The surface covered by the binder consisted mainly of β-strands, with a hydrophobic patch, an exposed tyrosine and short connecting loops, bordered by part of a helix. It belonged to a PqqD family protein from Tistrella, and the binder was a nanobody of 126 residues, numbered here sequentially along the chain. Every structure and every effect on binding described below was predicted by computation, not measured.

Target sequence: MTQPAPASSVLSPETLVRIRPGILTAEMDGETVLLDAESGAYSALGSTGSRIAALIAEPVSLGDLCRQLTGIYAVDSETCLADVTPFLEGLIGDGLVDVAG

Starting nanobody: QVQLQESGGGLVQAGGSLRLSCAASGNTDNIDIMGWYRQAPGKERELVASILRNGITLYADSVKGRFTISRDNAKNTVYLQMNSLKPEDTAVYYCAAGGRGTGDDGYSGRKGYEYWGQGTQVTVSS

Folding the sequences together gives this model.
């Protein structure tokens, strides 16, 4: 009868993500801060996280995100998806990034 | 354990300026984010500005260009310079602070500001 938390909520290459509307962003010296003004939750991102944050300012699929990142970094798409997924899941868990569609 | 004390509030005419201060005392070594929130009668508390120890600032759209947040890390004090004040800025202004939220992987998240001051009234008359 009980419903466990869905394991199938894991992101897929087709999943669209974006910075949640209303999240404040600021950038200085290659770092980015995302702040939820209502809850006060925030994240400080280094150079790679900052580039990802810029790319997800509008909705983008994980597949398309990784295609863009592999054009910038020396990484294959399988490795990119494996690295990006837990990073985005953390930001989603903090309420800073949404699954857009 | 951190205590926050605001000062500098008061009554000012529209177009005027005020400077708020907030001093943090107690176990302040772990404070990273400091900021100002405000609450007008009948409204929910809203962000005004935040500043991190490394100097990154964030502002609400409604105050951008008019308010400046700054901090003196040696004194654990945050300031809010409020210029071109409008009657809509009338509120109780609360100082807030939160500890370090960064994990070892350079990715951080906090549940929010942990410490809050008692508030200082700012009233802007037309």
């Amino acid at each position: 009868m009980t419903q466990p938390a869905p394991a199938s909520s894991v992101l897929s290459p087709e999943t669209l993500v974006r910075i949640r509307p209303g999240i404040l962003t600021a950038e200085m010296d290659g770092e980015t801060v995302l702040l939820d003004a209502e809850s006060g939750a925030y994240s400080a991102l280094g150079s790679t996280g900052s580039r990802i944050a810029a790319l997800i300012a509008e909705p983008v699929s994980l597949g398309d995100l990784c295609r863009q990142l592999t054009g910038i970094y020396a990484v294959d798409s399988e490795t990119c998806l494996a690295d990006v997924t837990p990073f985005l899941e953390g930001l989603i868990g903090d309420g800073l990034v949404d699954v857009a569609g | 354990q951190v205590q926050l004390q605001e000062s500098g509030g008061g009554l000012v005419q529209a177009g005027g300026s005020l400077r708020l201060s907030c001093a943090a005392s107690g176990n302040t070594d772990n404070i990273d984010i400091m900021g100002w929130y405000r609450q007008a009668p009948g409204k929910e508390r809203e962000l005004v500005a935040s500043i991190l120890r490394n100097g990154i600032t964030l502002y609400a759209d409604s105050v951008k260009g008019r308010f400046t947040i700054s901090r003196d890390n040696a004194k654990n004090t945050v300031y809010l310079q409020m210029n071109s004040l409008k009657p809509e800025d009338t509120a109780v202004y609360y100082c807030a602070a939160g500890g370090r939220g960064t994990g070892d992987d350079g990715y951080s998240g906090r549940k929010g500001y942990e410490y809050w001051g008692q508030g200082t009234q700012v009233t802007v008359s037309s």

At the start, the binder's CDR2 laid L52, I56 and L58 on the patch formed by target L24, T25, A26, M28, V33 and L35. CDR1 and CDR3 gathered around target Y42, while framework residues Y37 and L47 met target A37. From CDR3, Y107 reached the target helix at F87, G90, L91 and D94. Each step altered the working design, meaning the best sequence up to that point. Substitutions always refer to the binder.

## Step 1: I33K+L58M+R100N+S108G

Binder I33 had rested on target Y42 and L58 on the hydrophobic patch. R100 had only grazed target Y42, and S108 target S43 and D94. Predicted binding was reduced, and the variant was dropped. It could not be placed reliably on the target. A charge at position 33 may have spoiled a nonpolar contact, but no single substitution could be blamed.

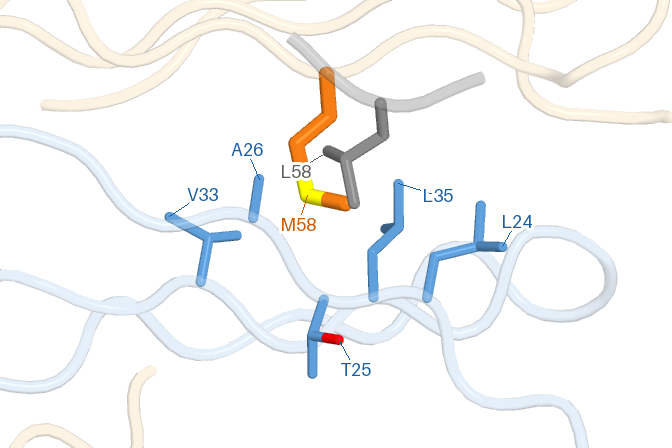
L58M beside target L24, T25, A26, V33 and L35, with the old side chain gray, the new one orange and target residues blue. Here and below, any dashes link polar atoms that lie close in one sampled model; a bond that most other predictions lack is treated as absent in the text.

## Step 2: D32N+L58V+G99S+K111E

The binder's D32 side chain and G99 backbone had hydrogen-bonded to target Y42, L58 had spanned the patch, and K111 had brushed target S39 and A41. Predicted binding was essentially unchanged, so the working design stood. N32 lost its hydrogen bond, S99 kept the backbone one, and the shorter V58 reached only target L24 and L35. New contacts, such as binder I56 with target E31, may have offset the losses.

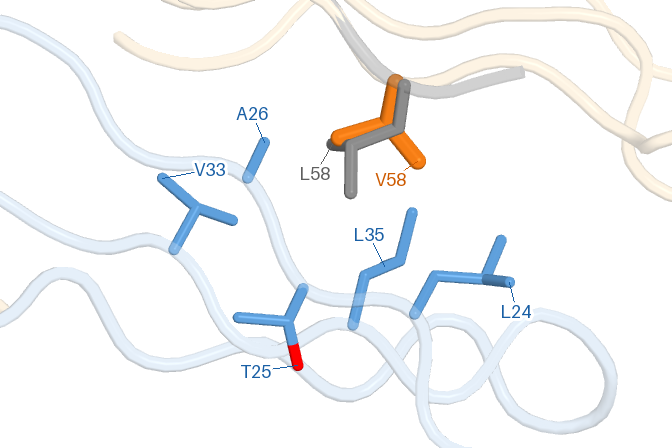
L58V with target L24, T25, A26, V33 and L35.

## Step 3: I56L+G101Y+G106F+Y113S

Binder I56 had lain against target M28 and V33, and Y113 against target G40, while neither glycine had a lasting contact. The combination weakened predicted binding and was set aside. No dependable arrangement of the complex emerged. Aromatic rings in place of glycines may have restricted CDR3, although the other substitutions could equally have been responsible.

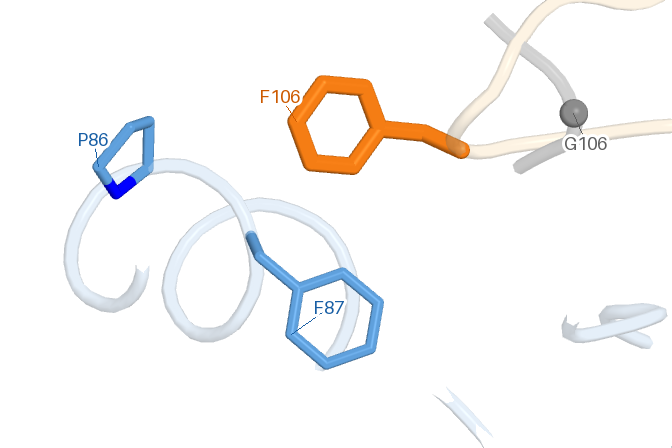
G106F, laid onto the earlier design's pose, near target P86 and F87.

## Step 4: L58I

In CDR2, L58 had covered target L24, T25, A26, V33 and L35. With its β-branched isomer, predicted binding stayed about level, and leucine was retained. I58 gave up target T25 while binder I56 gained target E31, suggesting that the patch could accept a differently shaped aliphatic group.

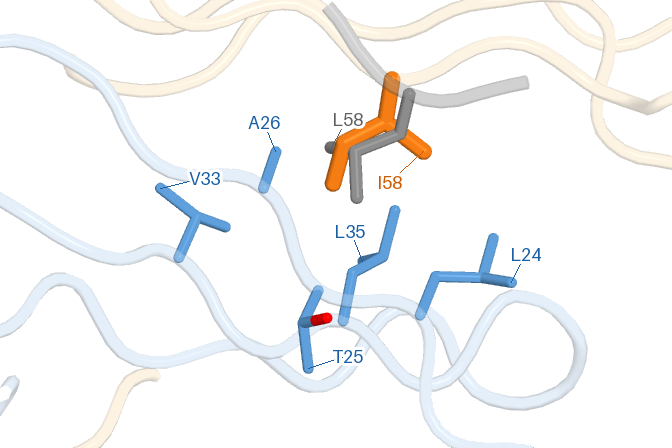
L58I against target L24, T25, A26, V33 and L35.

## Step 5: Y59S

The neighbouring CDR2 residue, Y59, had made only glancing contact with target L24. Removing its ring left predicted binding much as before, and the substitution was not kept. Serine grazed the same residue, so the ring had probably contributed little.

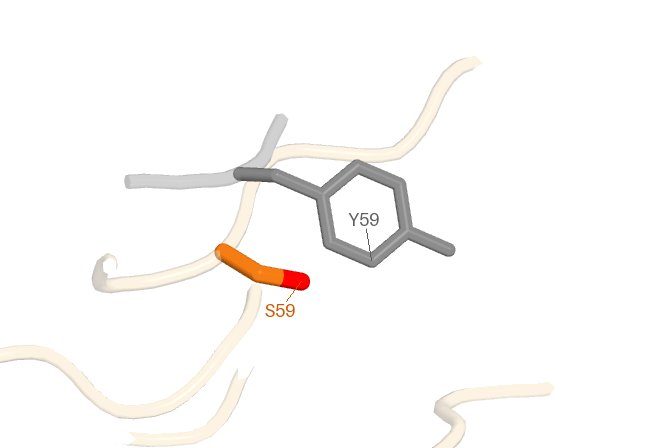
Y59S, with no target residue near enough to draw.

## Step 6: G101D

G101, in CDR3, had no persistent partner on the target. Predicted binding was about the same with aspartate, and glycine stayed. The carboxylate found no partner either and presumably faced solvent. Binder R110 ceased to lean on target Y42, at no evident cost.

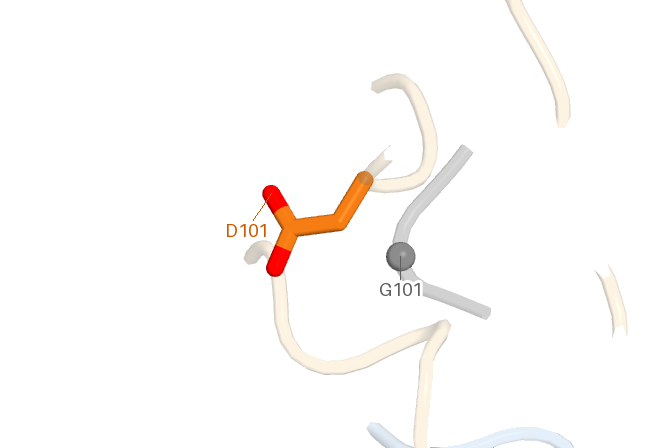
G101D, with the old binder laid onto the new pose and no target residue within drawing range.

## Step 7: S108T

S108 of CDR3 had lightly touched target S43 and D94. Threonine brought no appreciable change in predicted binding and was not adopted. Its backbone did hydrogen-bond to target S43, and its hydroxyl to the backbone of target A44. Such bonds replace ones made with water, which may explain the lack of a net gain.

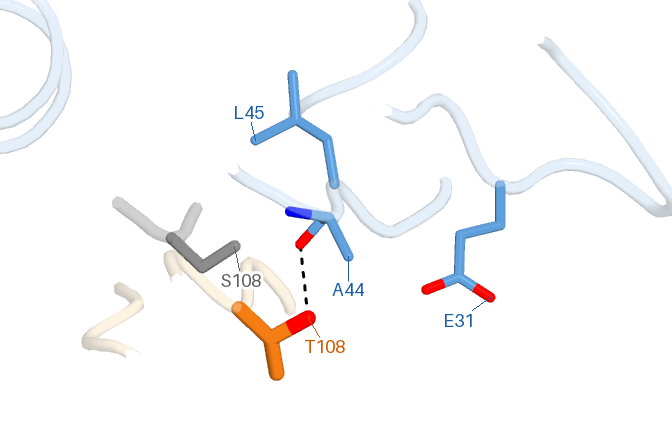
S108T near target E31, A44 and L45, with the old binder laid onto the new pose.

## Step 8: Y59K

Binder Y59, at the fringe of target L24, was exchanged for a flexible, positively charged residue. Predicted binding held steady, and the working design was left alone. K59 made no lasting contact, consistent with a peripheral position, while binder I56 picked up target E31.

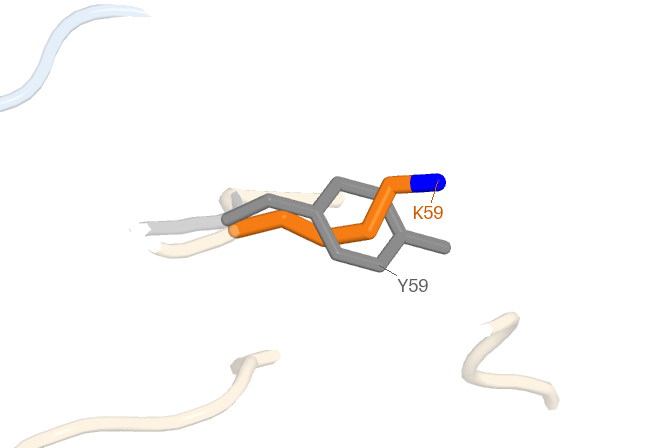
Y59K, with no target residue close enough to appear.

## Step 9: S108F

A large aromatic group replaced the small binder serine that had skimmed target S43 and D94. Predicted binding was weaker, and serine was retained. The complex had no trustworthy pose. Since threonine had been tolerated, the ring was probably too bulky for the space between CDR3 and the target.

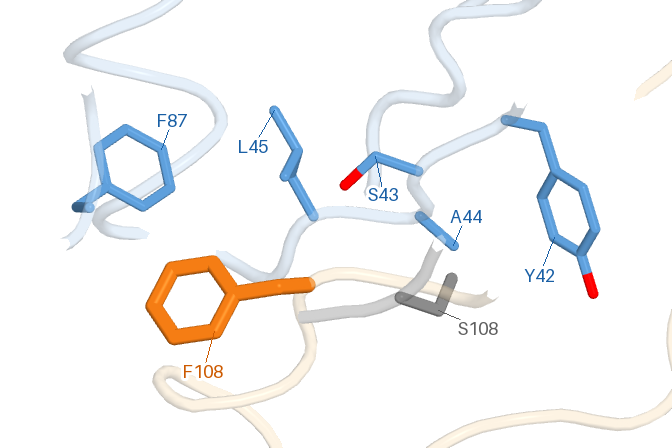
S108F among target Y42, S43, A44, L45 and F87.

## Step 10: G99P

Binder G99 had engaged target Y42 through a backbone hydrogen bond. Proline left predicted binding effectively unchanged and was not carried forward. The bond survived, implying that it needed neither glycine's flexibility nor the amide hydrogen that proline lacks.

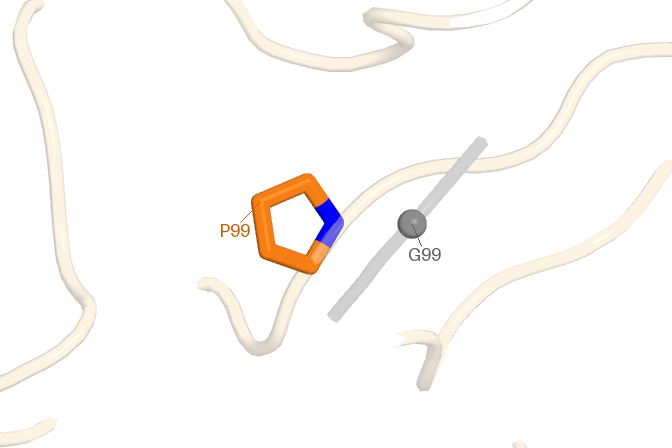
G99P, with no target residue near enough to show.

## Step 11: G109N

G109, in CDR3, had sat just within reach of target Y42 and D94. Predicted binding was neither stronger nor weaker to any clear degree, so glycine remained. N109 formed a main-chain hydrogen bond with the backbone of target A44, which apparently added little overall.

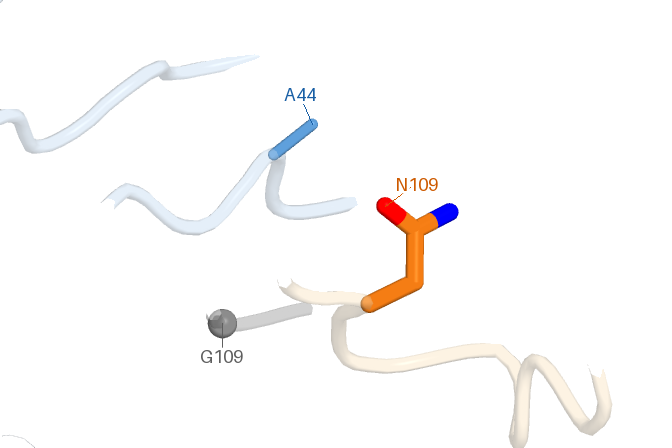
G109N beside target A44, with the old binder laid onto the new pose.

## Step 12: Y59W

A larger ring replaced binder Y59, which had scarcely met target L24. The result was similar predicted binding, and tyrosine stayed. Tryptophan made the same marginal contact. With small, charged and bulky replacements all neutral, this side chain appeared to lie outside the effective interface.

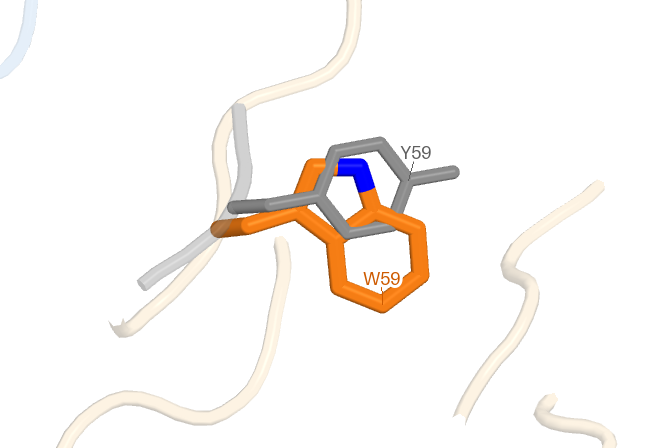
Y59W, with no target residue within drawing range.

## Step 13: L58F

Binder L58, seated on target L24, T25, A26, V33 and L35, became aromatic. Predicted binding was improved, and the variant became the working design. F58 touched exactly the same residues, so the gain did not come from new partners. A broad, flat ring probably covered this strand surface more fully than leucine or isoleucine had.

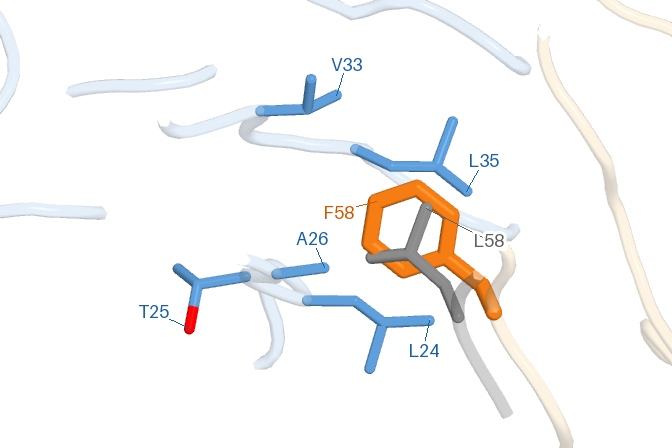
L58F over target L24, T25, A26, V33 and L35.

## Step 14: G109N

In the working design containing F58, binder G109 had faint contacts with target Y42 and S43. Asparagine made no real difference to predicted binding and was left out. It only brushed target Y42, S43 and A44, while the backbone of binder S108 gained a hydrogen bond to target S43. In neither background did the added amide seem to find a useful partner.

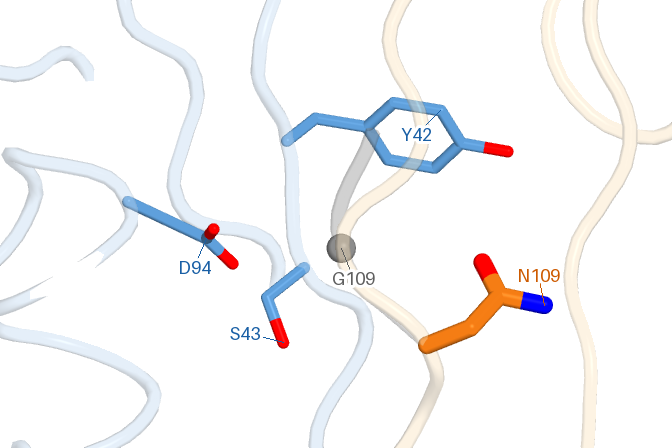
G109N near target Y42, S43 and D94.

## Step 15: G112L

G112, late in CDR3, had bordered target S39, G40 and A41. Leucine reduced predicted binding and was rejected. No reliable pose was available to show why. The side chain may have crowded this turn of the target, or CDR3 may have needed a backbone shape easiest for glycine.

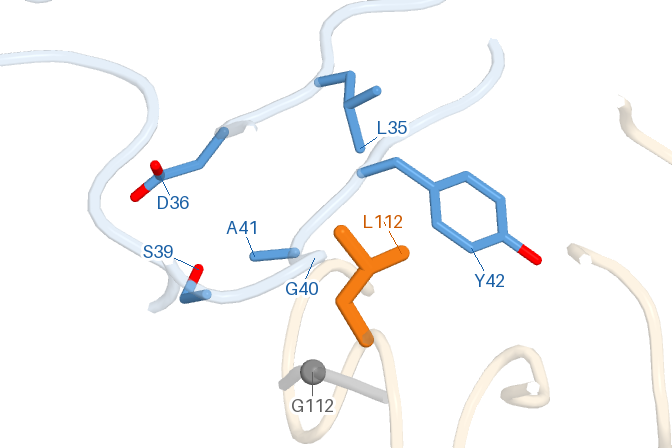
G112L, laid onto the earlier design's pose, with target L35, D36, S39, G40, A41 and Y42.

## Step 16: K111D

This substitution reversed the charge of a CDR3 residue that had only grazed target A41. Predicted binding was stronger, and D111 joined F58 in the working design.

The aspartate itself made no steady contact, but the binder shifted on the target. Binder Y107 now rested on target A44, Y113 on target S39, and G109 formed a backbone-to-backbone hydrogen bond with target Y42, while I56 lost target V33. The benefit was therefore probably indirect, through the way CDR3 settled. Negative charge alone was not an established explanation, since K111E had been part of the neutral combination in step 2.

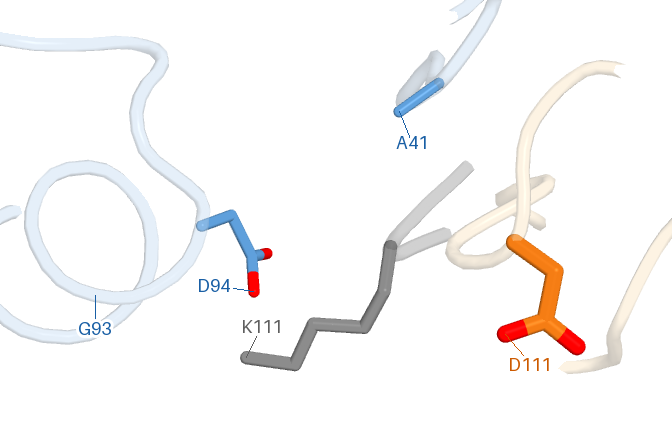
K111D with target A41, G93 and D94.

## Step 17: F58L+G99L+R100S+S108G

Binder F58 had covered the hydrophobic patch, G99 and R100 had skirted target Y42, and S108 had pressed against target S43. Predicted binding was greatly reduced, and the variant was discarded.

L58 kept the same partners, but S100 had no steady contact and G108 only faint ones. Binder D32 and L52 stopped packing against target Y42, and Y113 lost its backbone bond to target S39, although N54 regained target E31 and I56 target V33. Undoing L58F probably contributed, as may the looser hold around target Y42, but the effects of the substitutions could not be separated.

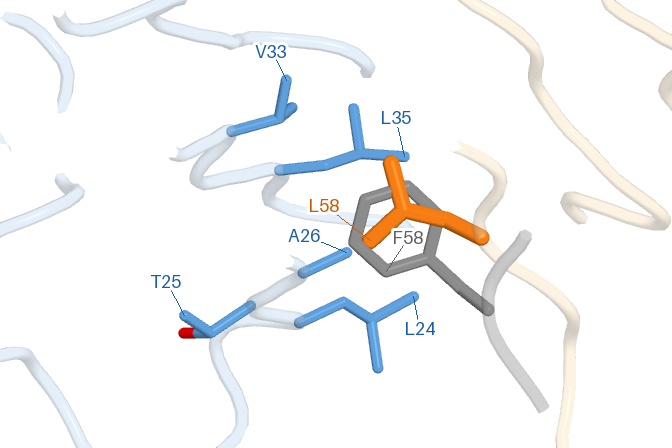
F58L against target L24, T25, A26, V33 and L35.

## Step 18: I56V

In the working design, I56 of CDR2 had leaned on target M28. Shortening it left predicted binding about unchanged, and the variant was not adopted. V56 touched both target M28 and V33, so a slightly different fit may have made up for the missing carbon.

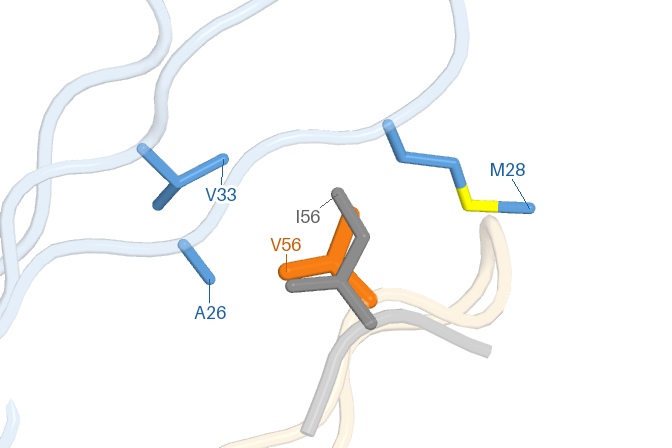
I56V beside target A26, M28 and V33.

## Step 19: I56V+G103K+D105G+Y107G

Binder I56 had contacted target M28, whereas G103 and D105 had no steady partners. Y107 had lain on target A44 and shared a main-chain hydrogen bond with it. Together the substitutions improved predicted binding, and all were carried forward.

The pose shifted again. V56 met target M28 and V33, K103 formed a salt bridge with target E31, and the backbones of G105 and G107 bonded to target S43 and D94, respectively. The binder's main chain also gained hydrogen bonds from G101 to target Y42 and from T102 to target Y42 and S43. In exchange, binder D32 lost its packing and G109 its backbone bond with target Y42, and R110 lost a salt bridge to target D94.

The new glycines plausibly let CDR3 lie along the target strand, with the lysine as an electrostatic anchor. Because I56V alone had been neutral, the CDR3 substitutions were the likelier source of the gain, though none was tested separately.

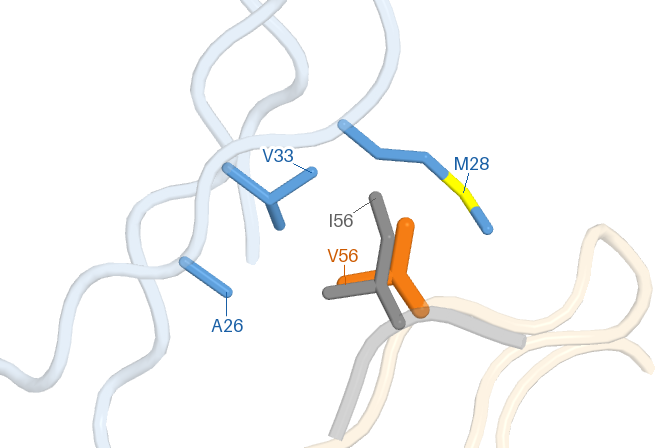
I56V with target A26, M28 and V33.

## The resulting design and the target's preferences

The best design came from step 19 and carried I56V+L58F+G103K+D105G+Y107G+K111D. Its predicted binding was far stronger than that of the starting nanobody, and its interface was modelled with moderate confidence.

Final nanobody: QVQLQESGGGLVQAGGSLRLSCAASGNTDNIDIMGWYRQAPGKERELVASILRNGVTFYADSVKGRFTISRDNAKNTVYLQMNSLKPEDTAVYYCAAGGRGTKDGGGSGRDGYEYWGQGTQVTVSS

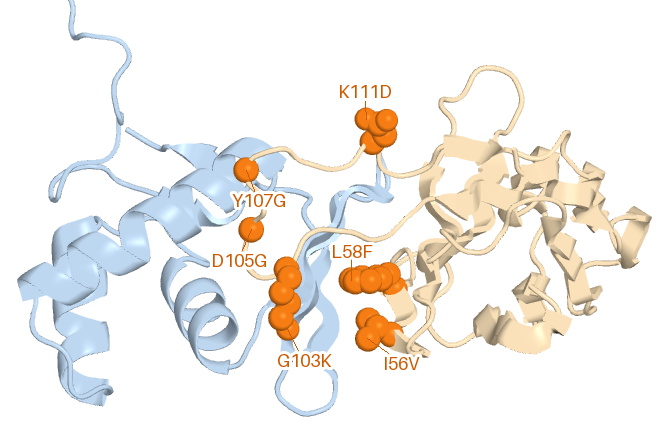
The whole final complex, with the target pale blue, the binder pale orange and the side chains that differ from the start as orange spheres.

On the target's hydrophobic patch, the predictions favored phenylalanine at binder position 58, supported by L52 and either valine or isoleucine at 56. Around target Y42, the final model retained a hydrogen bond from binder D32 and nonpolar contacts from I33 and L52. Binder Y37 and L47 held target A37, and Y113 covered target S39 and G40, although none of these supporting contacts at Y42 or the adjoining loop was tested by substituting its binder residue alone.

In CDR3, the predictions favored a flexible loop offering its backbone to the target, with glycines at 105 to 107, lysine at 103 opposite target E31, and aspartate at 111. The small polar binder residues T102 and D104 carried much of the final hydrogen bonding, between them reaching target Y42, S43, A44, G46 and D94.

The predictions disfavored bulky hydrophobic side chains at binder positions 108 and 112. They gave no reward for varying position 59, or for an extra hydrogen bond at 108 or 109 by itself. What they favored overall was an aromatic ring on the hydrophobic patch, combined with a pliable, polar CDR3 lying against the strand and helix beside it.